Computed effects of single mutations in an antibody Fv directed at a LAGLIDADG homing endonuclease

The target was a LAGLIDADG homing endonuclease from Littorina saxatilis, a member of a family of DNA-cutting enzymes; the sequence used may be only one domain of it. The site posed a mixed chemical problem. One part was polar and acidic, with E110, Q114, Q118, E119, E120 and D139 on offer and K115 as a lone basic partner among them. Another part was small and largely uncharged, formed by A142, T143, T144 and G145, with I112 and L109 adding some greasy surface. The loop at P107 and H108 completed the site. A binder therefore had to supply charge and hydrogen bonds in one place and close, mostly uncharged contact in another. Every structure and every outcome described here was computed by a prediction model, and none has been tested at the bench.

Target sequence: MCQDFPNGSLKVIDRLPQPHNSTSYKEAKTLLQRKKKENWKKRNGDYNPQEDPINKLDRRSQTTIFRLRTGHCGLKKHLKRLGLADDALCECGSEEQTPEHILQNCPHLETIRQKFWQEETSVGAKLWGPADKLRKTADFLATTGLRI

Starting Fv, heavy chain then light chain: VH: EVQLQQSGPELVQPGASVKISCKTSGYPFTRYWTHWVKQSHGKSLEWIGGIRPKDGRTSYKQSFKDKATLTVDKSSSTAYMELNSLTSEDSAVYYCATSVFDYWGQGTLVTVSA VL: DILLTQSPAILSVSPGERVSFSCRASQSIYLGLHWFQQRINGSPRLLIEYASRRESGIPSRFSGSGSGTDFTLTINSVESEDIADYYCQQQFGLKHTFGSGTKLEIK

Predicted starting complex, target first:
């Protein structure tokens, strides 16, 4: 599964239900977390949280990587899903503003991506690689000044 | 060592065209944008545009879209800027620079005289 | 296009004084503001990238701060070699903009 939640050729996680029934809301959040864990397994094999390199990062970097992995971050696709933005489109105008768009495609960030990654680097390496790769991704986000 | 070596000064007639070269070395030219900057005498720096050699993608300041044409020769790691329909307003020093502007050429003086 | 407004146009100070250069963007550019030095007859030289990250080889008396729309370059103790024009530049997106510059003079 790719980052095509509402449009494109990829399957997406549906919007969370409106919180008017705490049991139903909690069940929807649990399903969302399971789908994200399943996506991780497809990329990295069986997930073991105690062996996850994210545990080696400082707290601020952990939060950054976690938000990018889950998509629960202050980017427009997520904000649109919560009703906090009018659309999901990145300011660049080319794609929805998602973690993958920020890390790989957004033309507004090409120069800073080239500064941080001297070679072509996959989303998998940026979000699920060894601790030094995760720190680089966290530093990239800090350097952009984007609020996530 | 990263180097950007520009072609020499140009003295040209109004209405003519000029093509300035920027030969690069010491870094992966095809991956990174090359930028061009104009500086008229006693005036500030003005970004003209940039080109990414890998695929030839360009970006221009709107006021230069009909004035400047950016090209590259990947085999020689050389970027080019052609200025057309020259007027006295085009008399300036022109610089090339790397994608993050950490390295600059020495500048090329273009003088347009009647 | 994103406009960068630098102020003042000229700073005149004595050696050893602290000086600050101002740059304001017409819209938020987050941390995407960079500072350059240009000495007479020289090519521009990158001093600070992404608001506060000093380029390698730049003396520690230079520092940058700010985010969003308001940015400052500071020289803690001016030296005679700092006589130059100083420019801010934004690298947000694929189109870039320079400010008009501030000339630093030493009394």
């Amino acid at each position: 599964m790719c980052q095509d939640f509402p449009n494109g050729s990829l399957k997406v996680i549906d919007r969370l239900p409106q919180p008017h029934n705490s049991t139903s809301y909690k069940e929807a959040k649990t399903l969302l977390q399971r789908k994200k864990k399943e996506n991780w397994k497809k990329r990295n094999g069986d997930y073991n949280p105690q062996e996850d390199p994210i545990n080696k990062l400082d707290r601020r970097s952990q939060t950054t990587i976690f938000r990018l992995r889950t998509g629960h971050c202050g980017l427009k696709k997520h904000l649109k899903r919560l009703g906090l933005a009018d659309d999901a489109l990145c300011e660049c105008g080319s794609e929805e503003q998602t973690p993958e768009h920020i890390l790989q495609n957004c033309p507004h960030l090409e120069t800073i991506r080239q500064k941080f990654w001297q070679e072509e680097t996959s989303v998998g390496a940026k979000l699920w690689g060894p601790a030094d790769k995760l720190r680089k991704t966290a530093d990239f986000l800090a350097t952009t000044g984007l609020r996530i | 060592e990263v180097q950007l070596q520009q072609s020499g000064p140009e003295l040209v007639q109004p209405g003519a065209s000029v093509k300035i070269s920027c030969k690069t070395s010491g870094y992966p030219f095809t991956r990174y944008w090359t930028h061009w900057v104009k500086q008229s005498h006693g005036k500030s720096l003005e970004w003209i545009g940039g080109i990414r050699p890998k695929d030839g993608r360009t970006s221009y300041k709107q006021s230069f879209k009909d004035k400047a044409t950016l090209t590259v020769d990947k085999s020689s790691s050389t970027a080019y800027m052609e200025l057309n329909s020259l007027t006295s307003e085009d008399s300036a020093v022109y610089y090339c620079a790397t994608s993050v502007f950490d390295y600059w050429g020495q500048g090329t003086l273009v003088t347009v005289s009647a | 296009d994103i406009l960068l407004t630098q102020s003042p146009a000229i700073l005149s100070v004595s050696p050893g004084e602290r000086v600050s250069f101002s740059c304001r963007a017409s819209q938020s550019i987050y941390l995407g503001l960079h500072w350059f030095q240009q000495r007479i007859n020289g090519s521009p030289r990158l001093l600070i990238e992404y608001a506060s990250r000093r380029e390698s080889g730049i003396p520690s008396r230079f520092s940058g701060s700010g985010s969003g729309t308001d940015f400052t370059l500071t020289i803690n103790s001016v030296e005679s070699e700092d006589i130059a024009d100083y420019y801010c530049q934004q690298q947000f997106g694929l189109k870039h903009t320079f400010g008009s510059g501030t000339k630093l003079e030493i009394k």

Binder residues carry the prefix H: or L: and are numbered sequentially along each chain, not by an antibody scheme. Residues without a prefix belong to the target. In the starting model, H:W33 and H:R52 engaged E110, the first through a hydrogen bond and the second through a salt bridge. H:R31 bonded to the Q114 and Q118 region. On the light chain, L:E49 formed a salt bridge with K115, L:R53 formed one with D139, and L:Y50 lay against I112, K115 and T143. Each round below tested one mutation against the template, meaning the best design up to that point.

Round 1 tested H:Y32S in CDR-H1. Honestly, the H:Y32S mutant looks like an improvement, and a large one by prediction. In the template, the tyrosine ring rested against Q114. The serine that replaced it made only marginal contact there, yet its neighbors drew closer: H:W33 and H:S99 now touched Q114, and H:P28 touched Q118. A plausible inference is that the smaller side chain made room for these residues to approach. H:Y32S was carried forward into the template.

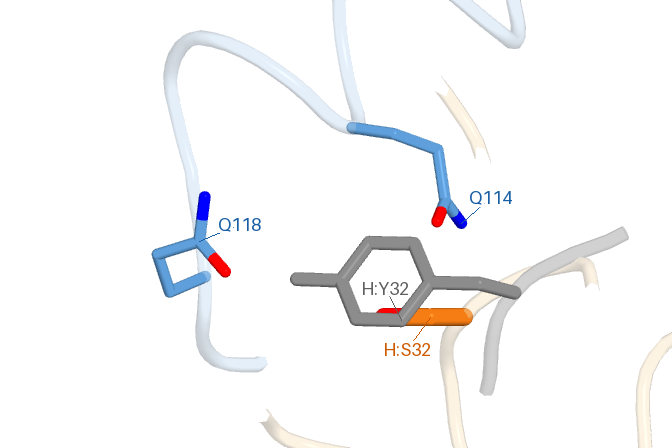
Close-up of H:Y32S with target residues Q114 and Q118; the old side chain is gray, the new one orange and the target's residues blue. Only one of the repeated predictions is pictured each time, with dashes for its possible hydrogen bonds; the description keeps to bonds found in a majority of the models.

Round 2 tested L:L31R in CDR-L1. The binder with L:L31R should, on the computed evidence, bind the target far less avidly than the template. The leucine had sat against G145, in the small, uncharged part of the site. The arginine variant gave no reliably placed interface, so no new contacts can be described. The likely difficulty is that a long, positively charged side chain was put where the leucine had only an uncharged glycine for company. The template kept L:L31.

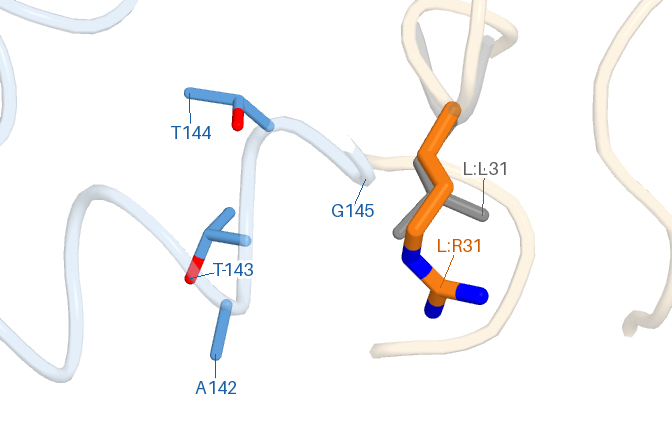
Close-up of L:L31R with target residues A142, T143, T144 and G145.

Round 3 tested L:G93E in CDR-L3. L:G93E appears strongly detrimental to binding, according to the prediction. The glycine had joined its backbone to that of H108 through a hydrogen bond, a contact that needs no side chain but does need the two chains to come close. With glutamate the model did not settle on a trustworthy arrangement. The probable reason is bulk, since a side chain was added where glycine had none. The glycine stayed.

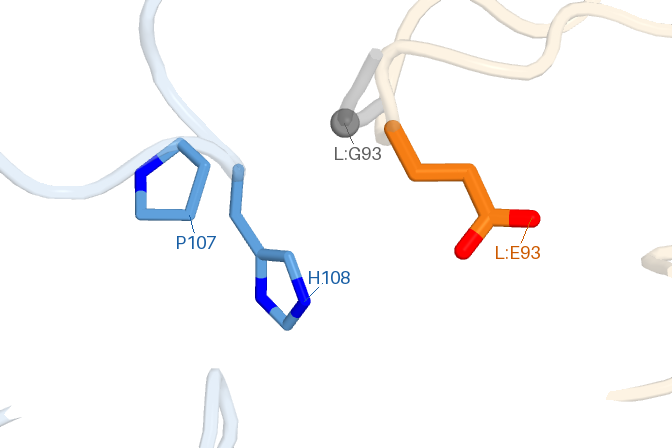
Close-up of L:G93E, laid onto the earlier design's pose, with target residues P107 and H108.

Round 4 tested H:S99M in CDR-H3. If H:S99M were made, binding of this binder to the target would probably be badly compromised, as far as the model can tell. The serine had both touched Q114 and hydrogen-bonded to it; the methionine kept the touch and lost the bond. Changes spread beyond the mutated position. H:R31 gave up its backbone hydrogen bond to Q114 and its side-chain bond to the backbone of W117, and gained a salt bridge with E119. H:P28 left Q118, while L:L31 reached T144. The simplest inference is that methionine, whose side chain is a poor hydrogen-bonding group, could not replace what serine gave the polar Q114. The mutation was dropped.

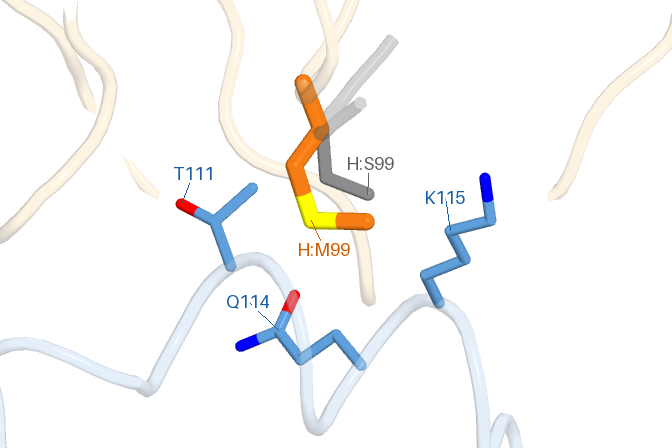
Close-up of H:S99M with target residues T111, Q114 and K115.

Round 5 tested L:L31Y, at the CDR-L1 position already examined with arginine. Binding strength for the L:L31Y variant seems far lower than for the template, again as a prediction. Here the contacts offer little explanation, because the tyrosine still lay against G145 just as the leucine had. Both replacements tried at this position were larger than leucine, so limited space is a possible cause, but the model does not show it directly. L:L31 was retained.

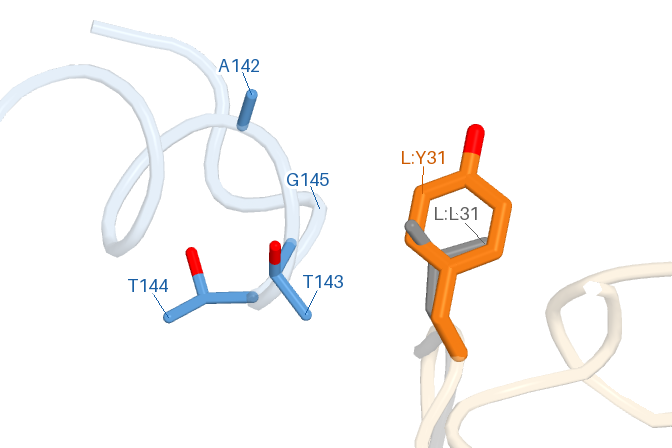
Close-up of L:L31Y with target residues A142, T143, T144 and G145.

Round 6 tested L:Y50Q in CDR-L2. Binding to the target is what is examined for the L:Y50Q variant, and the predicted result is a large loss relative to the template. The tyrosine had covered three target residues of different character: the greasy I112, the basic K115 and the small T143. The glutamine variant yielded no dependable pose, so its own contacts are unknown. Glutamine is polar but lacks an aromatic ring, and the loss of that broad surface is the likeliest reason. The tyrosine remained in the template.

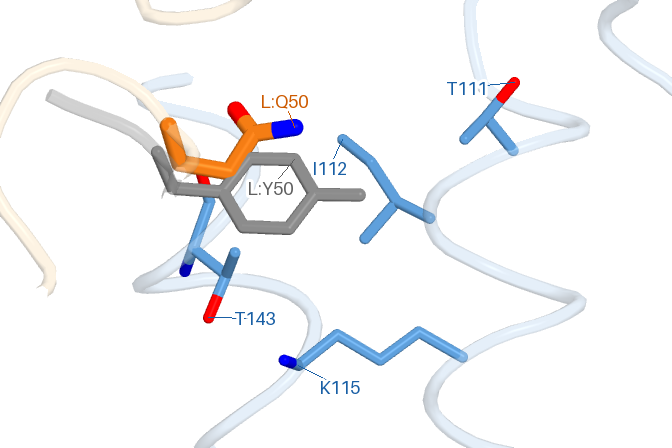
Close-up of L:Y50Q with target residues T111, I112, K115 and T143.

Round 7 tested L:G32L in CDR-L1. Honestly, the L:G32L mutant looks like an improvement, with a large predicted gain. The glycine had made no lasting contact with the target. The leucine brushed lightly against H108, L109, I112, T143 and T144, and its neighbor L:L31 gained both a backbone-to-backbone hydrogen bond with T144 and contact with that residue. There was a cost on the heavy chain, where H:W33 and H:S99 no longer rested against Q114 and H:P28 no longer met Q118. The inference is that an apolar side chain suited a region containing I112 and L109. L:G32L joined H:Y32S in the template.

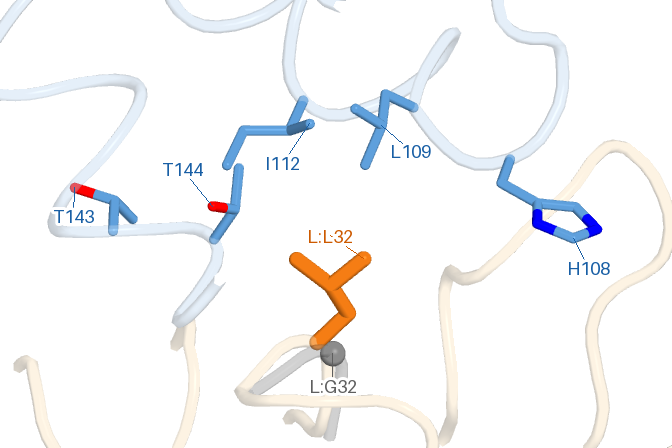
Close-up of L:G32L with target residues H108, L109, I112, T143 and T144.

Round 8 tested L:Y50I in the new template. The binder with L:Y50I should bind the target far less avidly than the template, if the prediction holds. The tyrosine was still lying against I112, K115 and T143 before the change, and the isoleucine variant again gave no pose that could be relied on. Isoleucine is greasy, so apolar character alone seems not to have been enough; like glutamine, it lacks the aromatic ring. The tyrosine was kept.

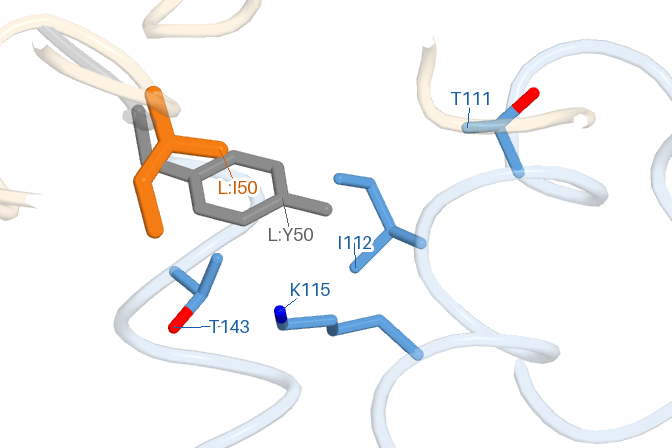
Close-up of L:Y50I with target residues T111, I112, K115 and T143.

Round 9 tested H:S32Y, which restored the original CDR-H1 residue in the new template. H:S32Y appears inconsequential for binding in the model. The tyrosine recovered its contact with Q114, where the serine had made only a marginal one. The neighboring contacts that had accompanied serine in the first round were already absent from this template, which may be why the choice no longer mattered. The value of serine here therefore seems to depend on the rest of the interface. The template kept H:S32.

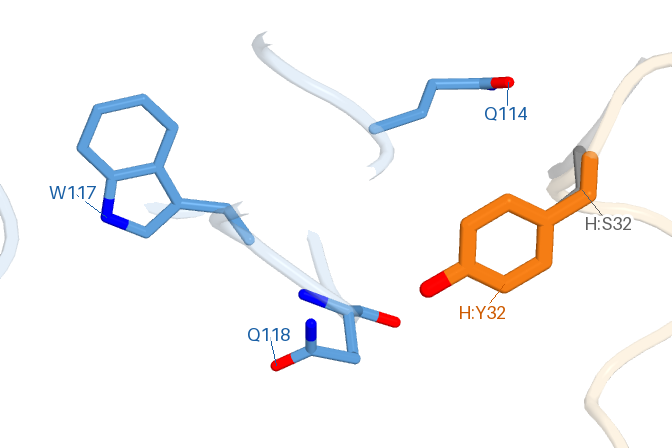
Close-up of H:S32Y with target residues Q114, W117 and Q118.

Round 10 tested H:R31L in CDR-H1. If H:R31L were made, binding of this binder to the target would probably be untouched, by the model's estimate. The arginine side chain had hydrogen-bonded to the backbone of Q118 and rested against Q118 and E119. The leucine lost the bond and the contact with Q118, but stayed against E119. The hydrogen bond from this residue's own backbone to Q114 also survived, as it could, since it does not use the side chain. That may be the more important part of the position. With no gain to justify a change, the arginine stayed.

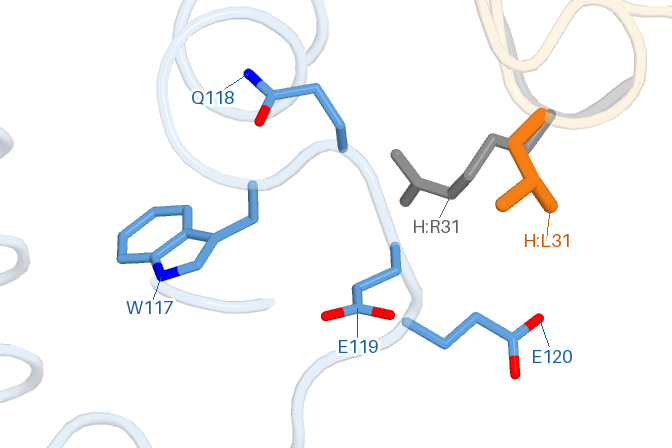
Close-up of H:R31L with target residues W117, Q118, E119 and E120.

Round 11 tested H:S99Q in CDR-H3. Binding strength for the H:S99Q variant seems lower than for the template, on prediction alone. The serine's hydrogen bond to Q114 disappeared, and the glutamine made only glancing contact with T111, Q114 and K115. H:R31 lost its bonds to Q114 and to the backbone of Q118. H:W33 exchanged its hydrogen bond with E110 for one with Q114, and H:R57 formed a salt bridge with E110. Glutamine can hydrogen-bond, so polarity was not what was missing; its greater size is a more likely cause. The serine was retained.

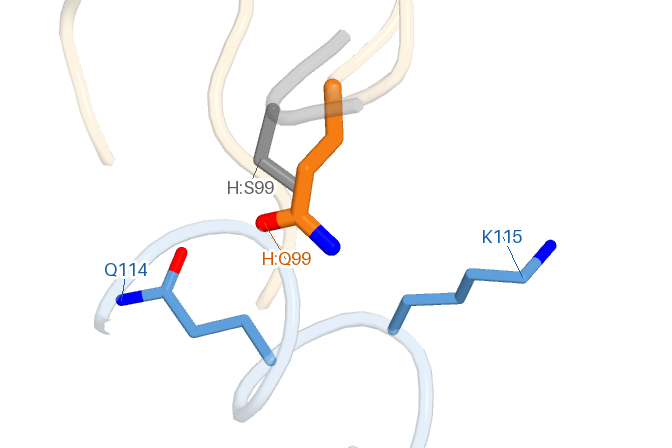
Close-up of H:S99Q with target residues Q114 and K115.

Round 12 tested L:G93I in CDR-L3. Binding to the target is what is examined for the L:G93I variant, and the computed result is a loss relative to the template. The backbone hydrogen bond with H108 was gone, and the isoleucine side chain lay against H108 instead. L:L94 came away from P107 and E110, while L:F92 met E91 and L:H96 hydrogen-bonded to T111. As with glutamate, added bulk at a glycine is the likely reason, here without any charge involved. The glycine stayed in place.

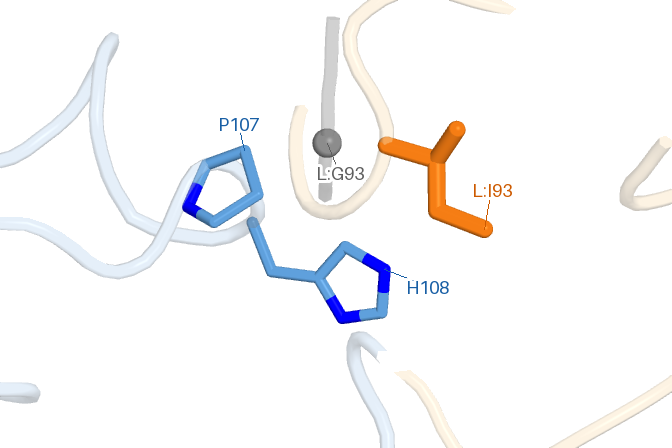
Close-up of L:G93I with target residues P107 and H108.

Round 13 tested H:K54T in CDR-H2. Honestly, the H:K54T mutant looks like a wash in the computed comparison. The lysine had formed a salt bridge with E120, and the threonine made no lasting contact with the target. Opposite charges attract, but this particular pairing seems to have added little to the predicted binding. The lysine remained in the template.

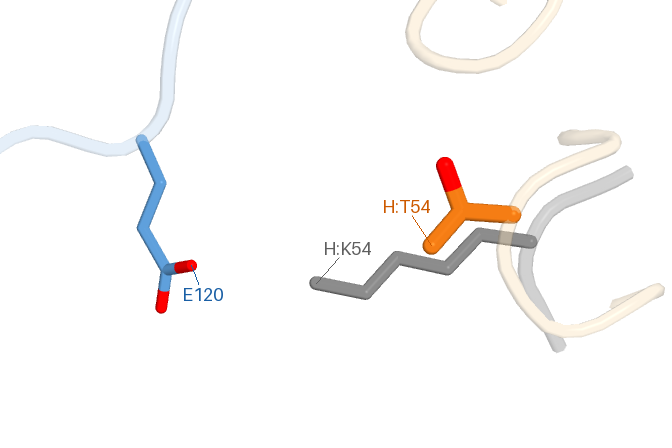
Close-up of H:K54T with target residue E120.

Round 14 tested L:Y50E in CDR-L2. The binder with L:Y50E is expected to bind the target far less avidly than the template. The tyrosine's contacts with I112, K115 and T143 were replaced by a model too uncertain to interpret. A glutamate might have been expected to attract K115, but L:E49 already formed a salt bridge with that lysine, and the aromatic ring was lost once more. The template was left unchanged.

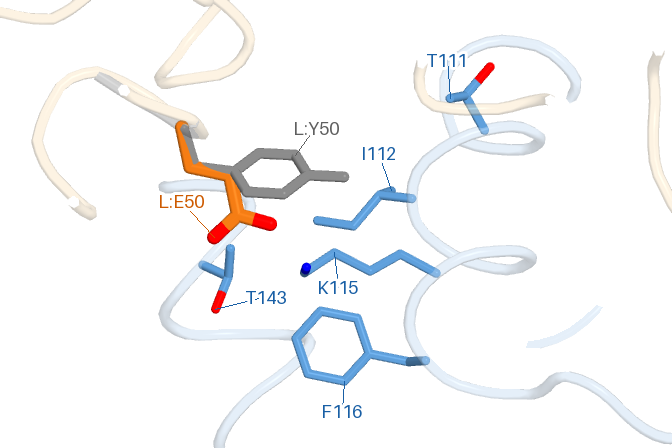
Close-up of L:Y50E, laid onto the earlier design's pose, with target residues T111, I112, K115, F116 and T143.

The best design overall was thus the starting Fv with two mutations, H:Y32S and L:G32L. It was predicted to bind far better than the start, and its modelled interface was a confident one.

Final Fv, heavy chain then light chain: VH: EVQLQQSGPELVQPGASVKISCKTSGYPFTRSWTHWVKQSHGKSLEWIGGIRPKDGRTSYKQSFKDKATLTVDKSSSTAYMELNSLTSEDSAVYYCATSVFDYWGQGTLVTVSA VL: DILLTQSPAILSVSPGERVSFSCRASQSIYLLLHWFQQRINGSPRLLIEYASRRESGIPSRFSGSGSGTDFTLTINSVESEDIADYYCQQQFGLKHTFGSGTKLEIK

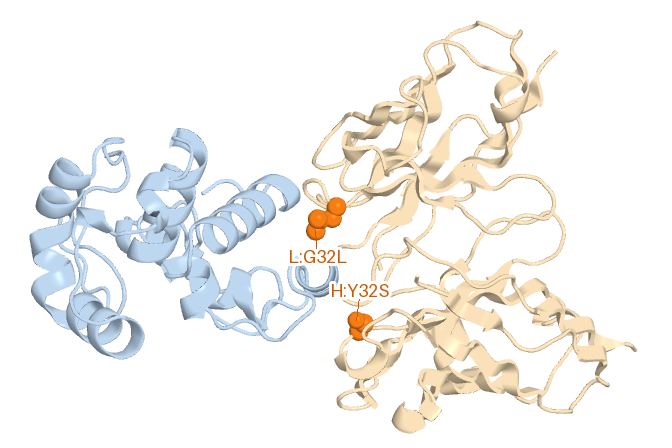
The whole final complex, with the target in pale blue, the binder in pale orange and the side chains that differ from the start, H:Y32S and L:G32L, as orange spheres.

Taken together, the predictions favor a binder that meets each part of this site on its own terms. Against I112, K115 and T143 they favor an aromatic residue at L:50, since glutamine, isoleucine and glutamate all fared far worse than tyrosine. Beside G145 and T144 they favor leucine at L:31, with arginine and tyrosine both to be avoided, and a leucine at L:32, the only replacement tried there. At H108 they favor glycine at L:93, where the backbone can bond closely and any side chain risks getting in the way. Facing Q114 they favor a small, hydrogen-bonding serine at H:99 over the longer methionine or glutamine. Serine at H:32 helped in the original setting but was interchangeable with tyrosine once L:32 was leucine. The side chains at H:31 and H:54 appear tolerant, even though one bonded to the backbone of Q118 and the other to E120. The charged pairs of H:R52 with E110, L:E49 with K115 and L:R53 with D139 were present in the final model but never mutated, so keeping them is a sensible default, not a tested lesson.